Binding a Rhizobium DUF6074 Protein with a Nanobody: What Each Edit Teaches

The target is a DUF6074 family protein from Rhizobium, and the stretch used here may be only one domain of it. DUF marks a domain of unknown function. The binder is a nanobody, a single antibody domain that meets its target mainly through three loops, CDR1, CDR2 and CDR3. Every structure and every verdict on binding below is a computed prediction, drawn from a modelled interface and not from an experiment.

Target sequence: MSTGKHTTIPHLSWPAPECRIIAFPMVKRVRKIRETAVKWLEKPTERSADHYERQVTEAMETGLKKLGLPDSEVGEQIAAFWSAVDREARRLMDAQQWQG

Starting nanobody sequence: QVQLVETGGGSVQAGDSLTLSCAASERLDFNTLMGWYRQVPGKEREPVAALLHSIGYTNYADSVEGRFTISRDNAKNTMYLRMSSLKPEDTAVYYCAAREFTSDGNRFAYWGQGTQVTVSS

Predicted complex (target, then binder):
Amino acid sequence: MSTGKHTTIPHLSWPAPECRIIAFPMVKRVRKIRETAVKWLEKPTERSADHYERQVTEAMETGLKKLGLPDSEVGEQIAAFWSAVDREARRLMDAQQWQG
Amino acid sequence: QVQLVETGGGSVQAGDSLTLSCAASERLDFNTLMGWYRQVPGKEREPVAALLHSIGYTNYADSVEGRFTISRDNAKNTMYLRMSSLKPEDTAVYYCAAREFTSDGNRFAYWGQGTQVTVSS
Repeated sequence: MSTGKHTTIPHLSWPAPECRIIAFPMVKRVRKIRETAVKWLEKPTERSADHYERQVTEAMETGLKKLGLPDSEVGEQIAAFWSAVDREARRLMDAQQWQG
Repeated sequence: QVQLVETGGGSVQAGDSLTLSCAASERLDFNTLMGWYRQVPGKEREPVAALLHSIGYTNYADSVEGRFTISRDNAKNTMYLRMSSLKPEDTAVYYCAAREFTSDGNRFAYWGQGTQVTVSS
């Protein structure tokens, strides 16, 4: 169960089992990752950040299960998403440091 | 308004170590990027090291990587820069900074008044 904790996957050492282009176009997935990273970084407290992470995870879990993905694949997709969000958050920090 | 106070500067010899401290007057937001900058007279202030504790993010200027370490003691509201293997080119005024993240980029930055580090050959 991935709720309640932001778990960093060290790196993308293995691709998600499948990239379902027909269900989630790459452009929309990249935008969602960026938006999630920005909103998470805006949270002023650990509690609000944890709550946001849980909220996003539950919505994603529900949506993926409605597409008929098995539980193991749902878990893998959620882990890959949060790994991508973590990487995007780090990229945003790099940009912020150099802007000033 | 948050105030940042640097301490720990001084004069040392090449090869020595020195640790700078930055104390914040109040608790900073969970997702505040903290960092150290330095300035040599006549040059622009340049980044040295940055830390976002919430995700374990650190970044170092190429010139200091492997020699400097940034860290934070959340209980004391204090950030540190441990500098080892110091070189004369590390001579500068070192500034502590904190930058709050916003959706339109960083709009609010807090700066300390600086502490001098002088490294002699």

Residues are numbered sequentially along each chain, not by an antibody scheme. The site on the target is mostly helical. One part runs from Trp40 to Ala49, with a short loop at Lys43, Pro44 and Thr45. The other runs from Asp86 to Trp98 and includes Ala89, Arg90, Met93 and Asp94. The surface is therefore mixed: greasy patches at Trp40, Leu41 and Met93, with charges at Glu42, Glu46, Arg90 and Asp94 among them. In the starting model, CDR1 lies mainly on the first part, CDR2 reaches both, and CDR3 lies near Leu41, Glu42, Met93 and Gln96. Each trial makes one edit to the template, the design currently carried forward, and is compared with it.

Trial 1 is p.Asn31Ser, in CDR1 of the binder. The result is a large predicted loss, so the template stays as it is. In the template, the Asn31 side chain hydrogen-bonds to the target's backbone at Trp40 and Leu41 and rests against both residues. With serine, the model no longer settles on a reliable pose, so no new contacts can be read. Serine is polar too, but it is shorter, and it probably cannot replace what asparagine does here.

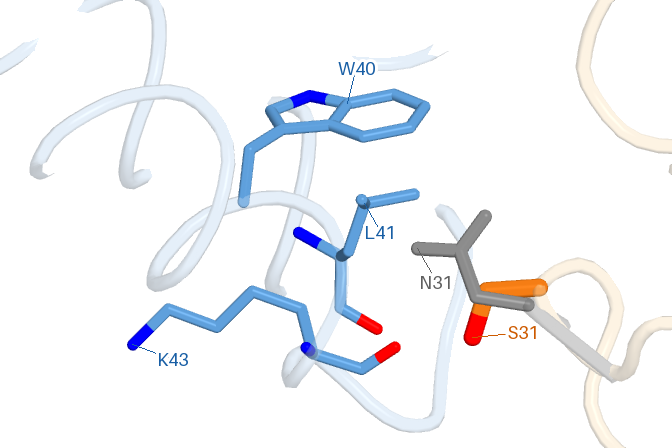
p.Asn31Ser near target residues Trp40, Leu41 and Lys43, with the variant laid onto the earlier design's pose; the old side chain is gray, the new one orange and the target's residues blue. Here and below, any dashes link polar atoms that lie close in one sampled model; only those that persist from model to model count as bonds in the text.

Trial 2 is p.Asp104Gly, in CDR3. It brings a predicted gain and enters the template. Neither the old aspartate nor the new glycine holds a lasting contact with the target, so the contacts do not explain the result. The edit removes a negative charge from a loop that lies near the target's Glu42, which may help, but glycine also makes the loop more flexible, and this trial cannot separate the two.

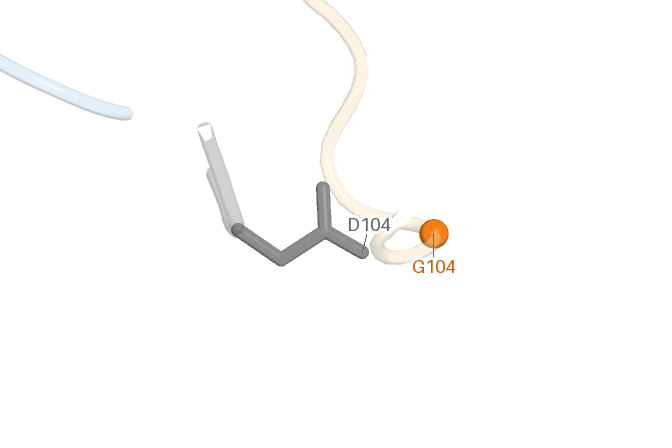
p.Asp104Gly in CDR3, with the old binder laid onto the new pose and no target residue close enough to be drawn.

Trial 3 turns to CDR2 with p.Ala50Gly. A predicted loss follows, and the edit is dropped. Ala50 rests against the target's Gln97, and glycine leaves only a faint touch there. Nearby, Leu33 picks up contact with Gln96, and the binder's backbone at Ala49 gains a hydrogen bond to Gln97, yet these do not make up the difference. The small methyl group of alanine seems to be worth keeping.

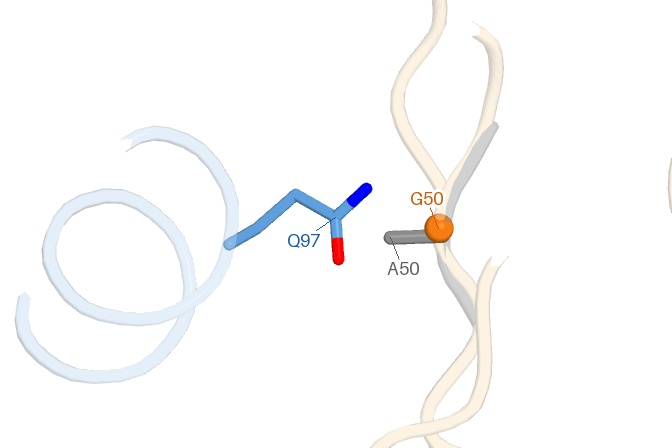
p.Ala50Gly beside target residue Gln97.

Trial 4, also in CDR2, is p.Ile55Leu. This is a large predicted loss, and the template does not change. Ile55 sits against the target's Trp40, while its backbone hydrogen-bonds to Arg90. Leucine keeps both and even adds contact with Ala89 and Arg90, though the binder's Tyr57 lets go of Arg90. The contact list does not account for so large a drop. The two side chains are equally greasy and differ only in branching, so shape may matter here.

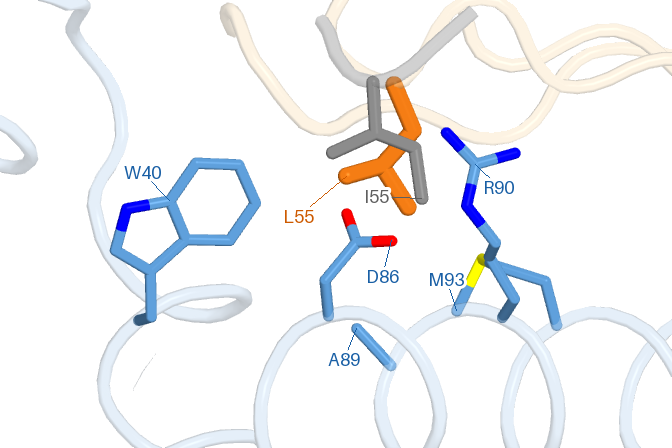
p.Ile55Leu among target residues Trp40, Asp86, Ala89, Arg90 and Met93.

Trial 5 is p.Ser103Lys, in CDR3. The prediction is essentially level with the template, which is kept. Ser103 offers a backbone hydrogen bond to the target's Glu42, and with lysine that bond is gone, leaving a light touch. Since losing it costs nothing visible, the bond is probably not a major support for the interface. Nor does placing a positive charge near the negative Glu42 bring a predicted benefit.

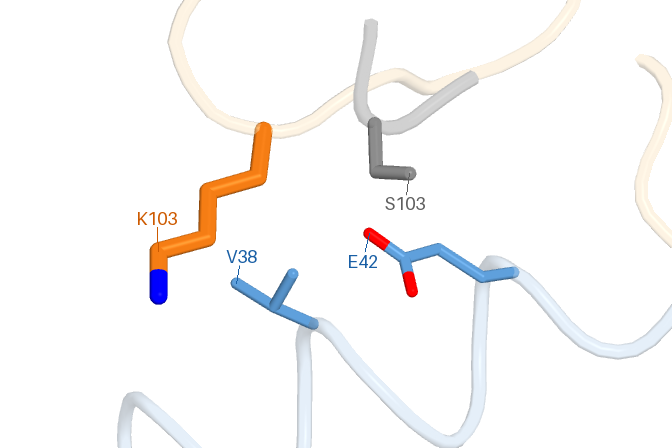
p.Ser103Lys near target residues Val38 and Glu42, with the old binder laid onto the new pose.

Trial 6 returns to CDR1 with p.Asn31Lys. Again the outcome is a large predicted loss, and asparagine stays. The template's side-chain hydrogen bonds to the backbone of Trp40 and Leu41 are at stake once more, and the model again fails to place the binder dependably. Lysine is longer and charged where serine was shorter, and neither serves. It seems that polarity alone is not enough at this position, and that asparagine's own size and amide group suit it.

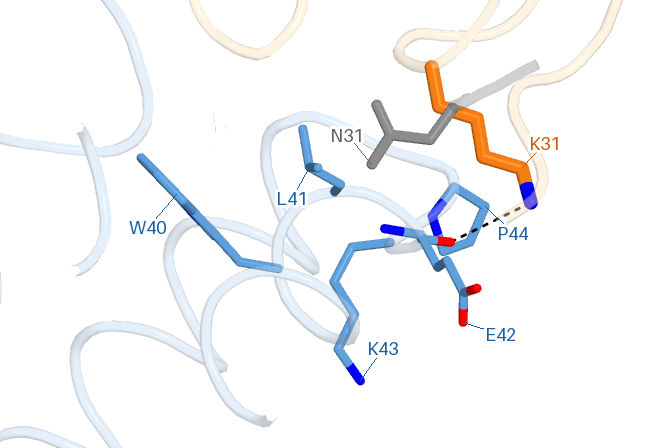
p.Asn31Lys near target residues Trp40, Leu41, Glu42, Lys43 and Pro44.

Trial 7 is p.Thr102Ser, in CDR3. Here the model reports a predicted gain, and the edit joins the template. Thr102 makes only slight contact with the target's Glu42, and Ser102 makes slight contact with both Glu42 and Pro44. The change in contact is small. Serine keeps the hydroxyl and drops a methyl group, so the lower bulk may let this part of the loop sit more comfortably, though that remains a guess.

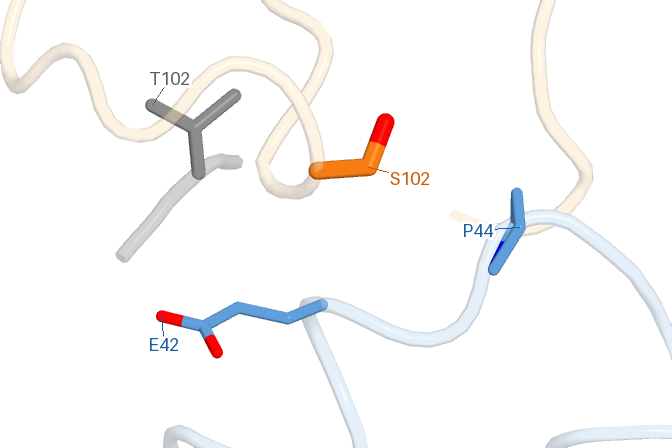
p.Thr102Ser near target residues Glu42 and Pro44.

Trial 8 is p.Tyr57Ser, in CDR2. It gives a large predicted loss and is set aside. Tyr57 lies against the target's Met93 and Asp94, and its side chain hydrogen-bonds to Asp94. After the change, the binder's placement can no longer be trusted. Serine keeps a hydroxyl but has no ring, so it likely gives up most of the surface that tyrosine covers.

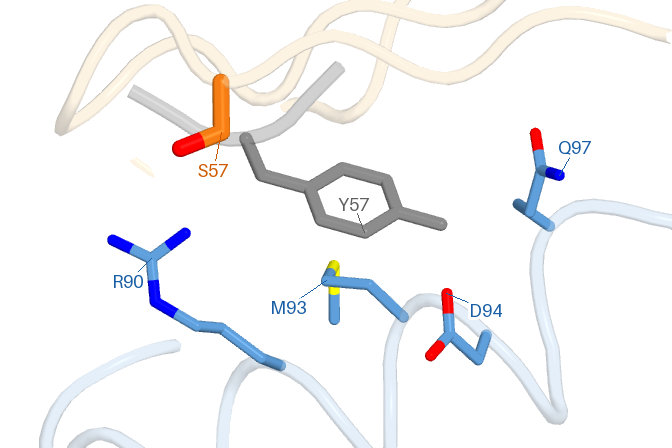
p.Tyr57Ser near target residues Arg90, Met93, Asp94 and Gln97, with the variant laid onto the earlier design's pose.

Trial 9 tests the same position with p.Tyr57Gln. The loss is once more predicted to be large, and tyrosine remains. Glutamine is bigger than serine and can also form hydrogen bonds, yet the modelled pose is just as unreliable. Taken together, the two trials suggest that the aromatic ring matters beside Met93, and not only the polar group facing Asp94.

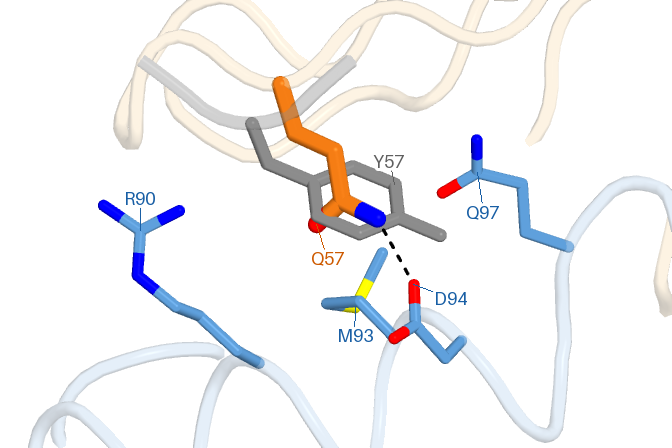
p.Tyr57Gln near target residues Arg90, Met93, Asp94 and Gln97.

Trial 10 is p.Arg99Gln, at the start of CDR3. No real change is predicted, and the template keeps its arginine. In the current template Arg99 only grazes the target's Gln96, and Gln99 has no lasting contact at all. With so little contact to lose, a flat result is unsurprising. Arginine's positive charge does not appear to be earning much here.

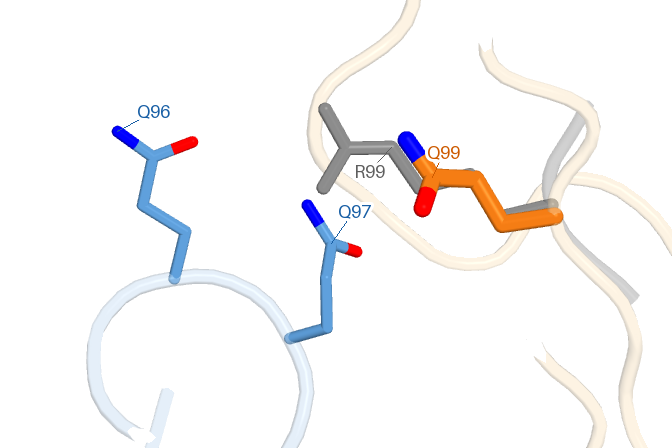
p.Arg99Gln near target residues Gln96 and Gln97.

Trial 11 is p.Asp29Tyr, in CDR1. The prediction falls by a large margin, and the edit is not kept. Tyr29 still rests on the target's Pro44, as Asp29 does, so the damage shows up next door. Phe30 and Asn31 both lose their packing against Trp40, and Asn31 also loses its hydrogen bond to the backbone there. Asn31 gains contacts with Glu42 and Lys43, and Ile55 gains one with Leu41, without repairing the prediction. The much larger side chain probably pushes its neighbours off their preferred places.

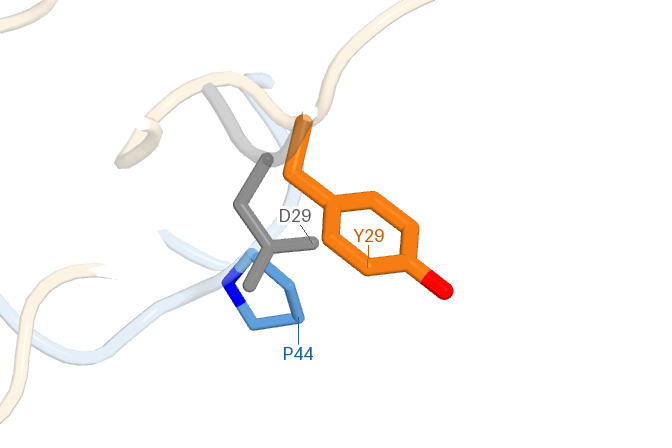
p.Asp29Tyr beside target residue Pro44.

Trial 12 is p.Ile55Tyr, in CDR2. It too ends in a large predicted loss, so isoleucine stays. The template's packing on Trp40 and its backbone bond to Arg90 cannot be traced in the variant, because no dependable pose emerges. Tyrosine is larger and aromatic, while the leucine tried earlier is close to isoleucine in size, and both fail in the prediction. The position appears to be particular about shape, not simply in need of a greasy side chain.

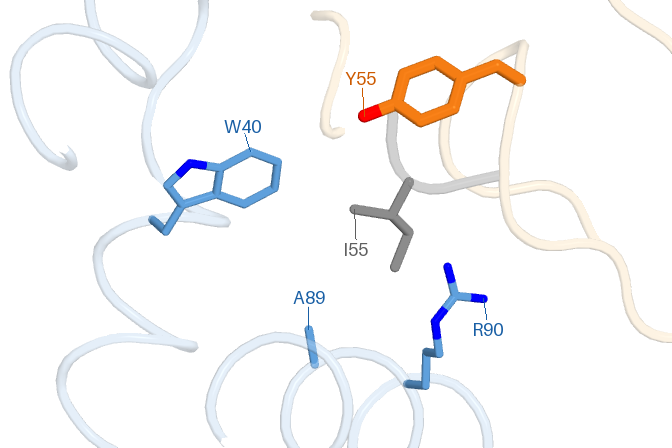
p.Ile55Tyr near target residues Trp40, Ala89 and Arg90, with the variant laid onto the earlier design's pose.

Trial 13 is p.Phe101Leu, in CDR3. A predicted gain results, and leucine goes into the template. Phe101 packs against the target's Leu41, Glu42 and Met93. Leu101 keeps the two greasy partners and gives up the charged Glu42. Elsewhere, Ser54 now meets Trp40, Ile55 meets Ala89, and the backbone of Gly56 hydrogen-bonds to Arg90. A smaller greasy side chain may simply fit better between Leu41 and Met93, letting CDR2 settle more closely.

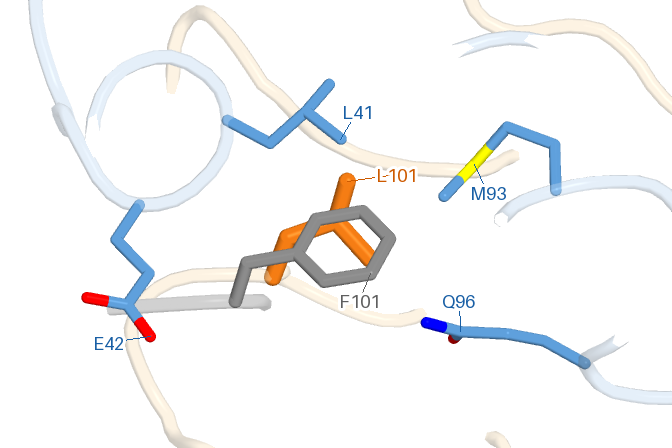
p.Phe101Leu near target residues Leu41, Glu42, Met93 and Gln96.

Trial 14 is p.Leu33His, in CDR1. This one is a predicted loss, and leucine is retained. Leu33 packs on the target's Met93. His33 does so as well and adds Gln97, but the Gly56 backbone bond to Arg90 disappears, and Ser102 shifts from Glu42 to Pro44. Histidine is more polar than leucine, which likely makes it a poorer partner for the greasy Met93.

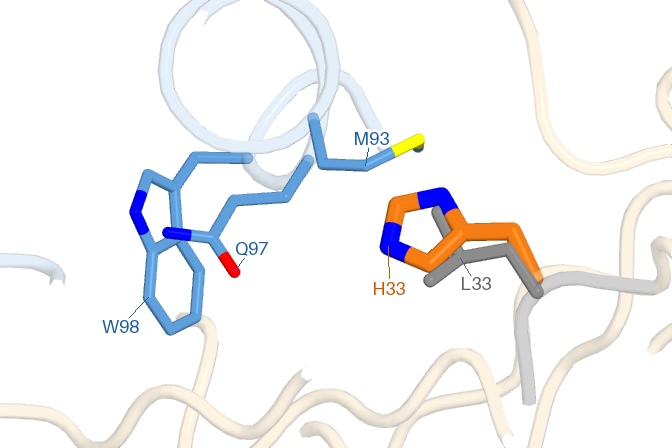
p.Leu33His near target residues Met93, Gln97 and Trp98.

Trial 15 is p.Phe30Leu, in CDR1. The outcome is a large predicted loss, and the template is unchanged. Phe30 covers a wide patch of the target, touching Trp40, Thr45, Glu46 and Ala49, while its backbone hydrogen-bonds to the backbone of Pro44. With leucine the model finds no pose worth relying on. Leucine is greasy but smaller and has no ring, so it probably cannot fill the same patch.

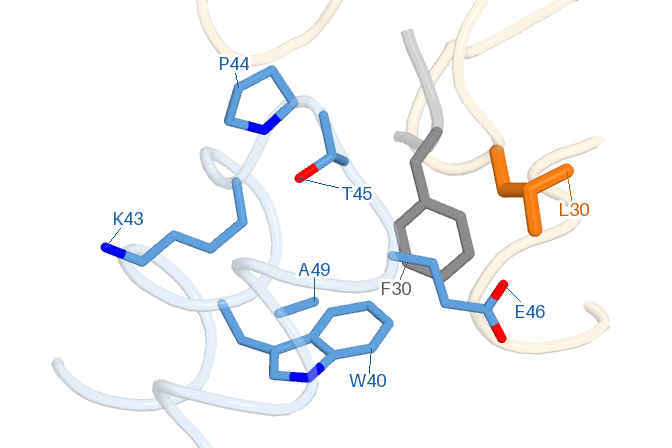
p.Phe30Leu near target residues Trp40, Lys43, Pro44, Thr45, Glu46 and Ala49, with the variant laid onto the earlier design's pose.

Trial 16 is p.Gly35Ala, at the end of CDR1. The prediction barely moves, and glycine is kept. Neither residue has a lasting contact with the target, which agrees with the flat result. One added methyl group seems to be tolerated.

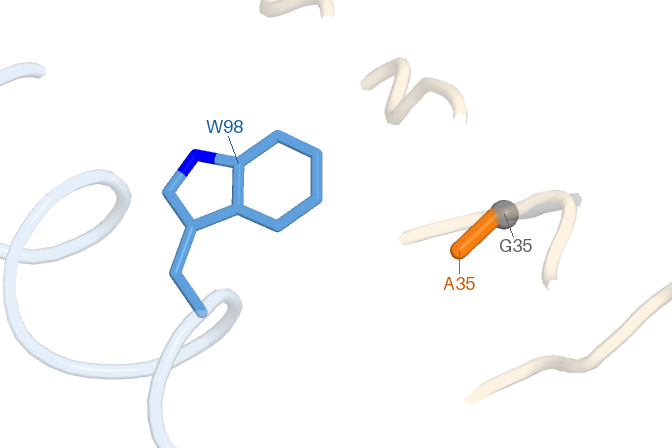
p.Gly35Ala near target residue Trp98.

Trial 17 is p.Asp29Leu, in CDR1. It comes out as a predicted loss, smaller than the one for tyrosine at this position, and aspartate stays. Leu29 still rests on the target's Pro44, but the Gly56 backbone bond to Arg90 is lost. Both replacements are bulkier than aspartate and lack its charge, so either feature could be behind the losses.

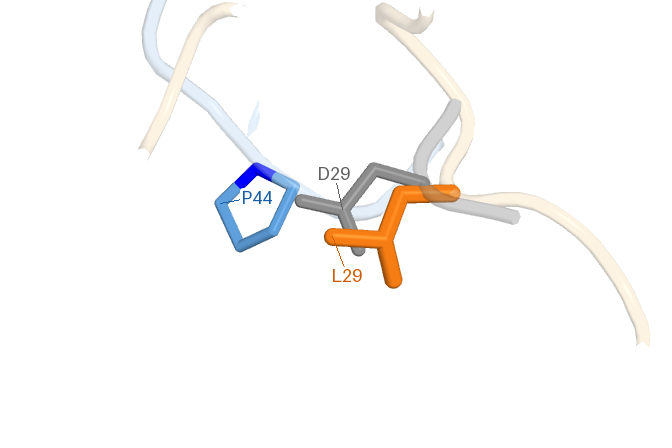
p.Asp29Leu beside target residue Pro44.

Trial 18 is p.Gly35Leu, at the end of CDR1. A large predicted loss closes the series, and glycine remains. Position 35 has no lasting target contact to lose, yet the pose becomes unreliable. Alanine is tolerated here and leucine is not, so the likely problem is bulk.

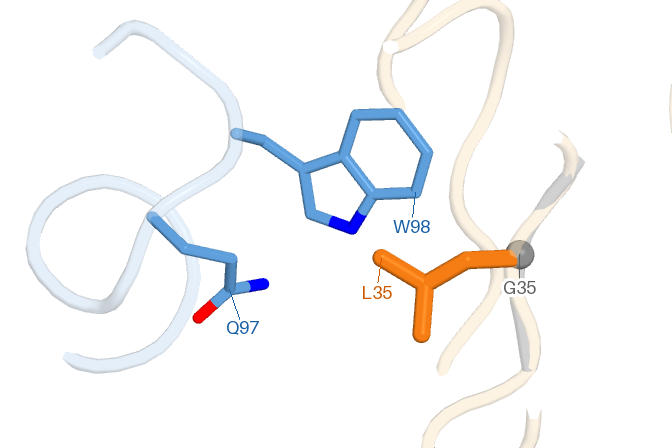
p.Gly35Leu near target residues Gln97 and Trp98, with the variant laid onto the earlier design's pose.

The overall best design is therefore the template as it stands after trial 13, carrying p.Asp104Gly, p.Thr102Ser and p.Phe101Leu. Against the starting nanobody it shows a large predicted gain, and its modelled interface is confident. Whether it binds in reality is unknown.

Final nanobody sequence: QVQLVETGGGSVQAGDSLTLSCAASERLDFNTLMGWYRQVPGKEREPVAALLHSIGYTNYADSVEGRFTISRDNAKNTMYLRMSSLKPEDTAVYYCAARELSSGGNRFAYWGQGTQVTVSS

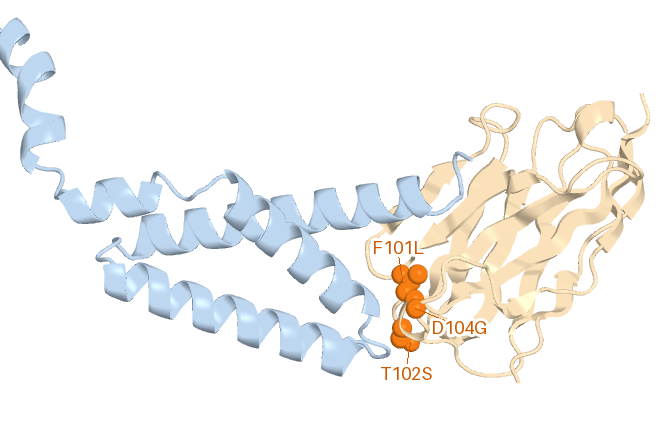
The whole final complex, with the target in pale blue, the binder in pale orange and the side chains that differ from the start as orange spheres.

What does this target want from a binder? The predictions favor a CDR1 and CDR2 that are left largely alone. Position 30 wants a large aromatic side chain over Trp40, Thr45, Glu46 and Ala49. Position 31 wants asparagine, whose side chain bonds to the target's backbone around Trp40 and Leu41; a shorter or a longer, charged replacement does badly. Position 57 wants tyrosine, with a ring for Met93 and a polar group for Asp94. Position 55 wants isoleucine against Trp40, and neither leucine nor tyrosine stands in for it. Position 33 favors a greasy side chain on Met93, position 50 favors alanine over glycine, and position 29 favors aspartate over larger, uncharged residues, for reasons the contacts leave open.

CDR3 is where the predicted gains arise. Leucine suits position 101, between Leu41 and Met93, better than phenylalanine. Serine is favored over threonine at 102, and glycine over aspartate at 104, though the contacts say little about why. Positions 99 and 103 look tolerant of the single change tried at each. The main things to avoid are bulk at position 35, which touches nothing yet accepts only a small residue among those tried, and swaps that keep a side chain's polarity or greasiness but lose its size and shape.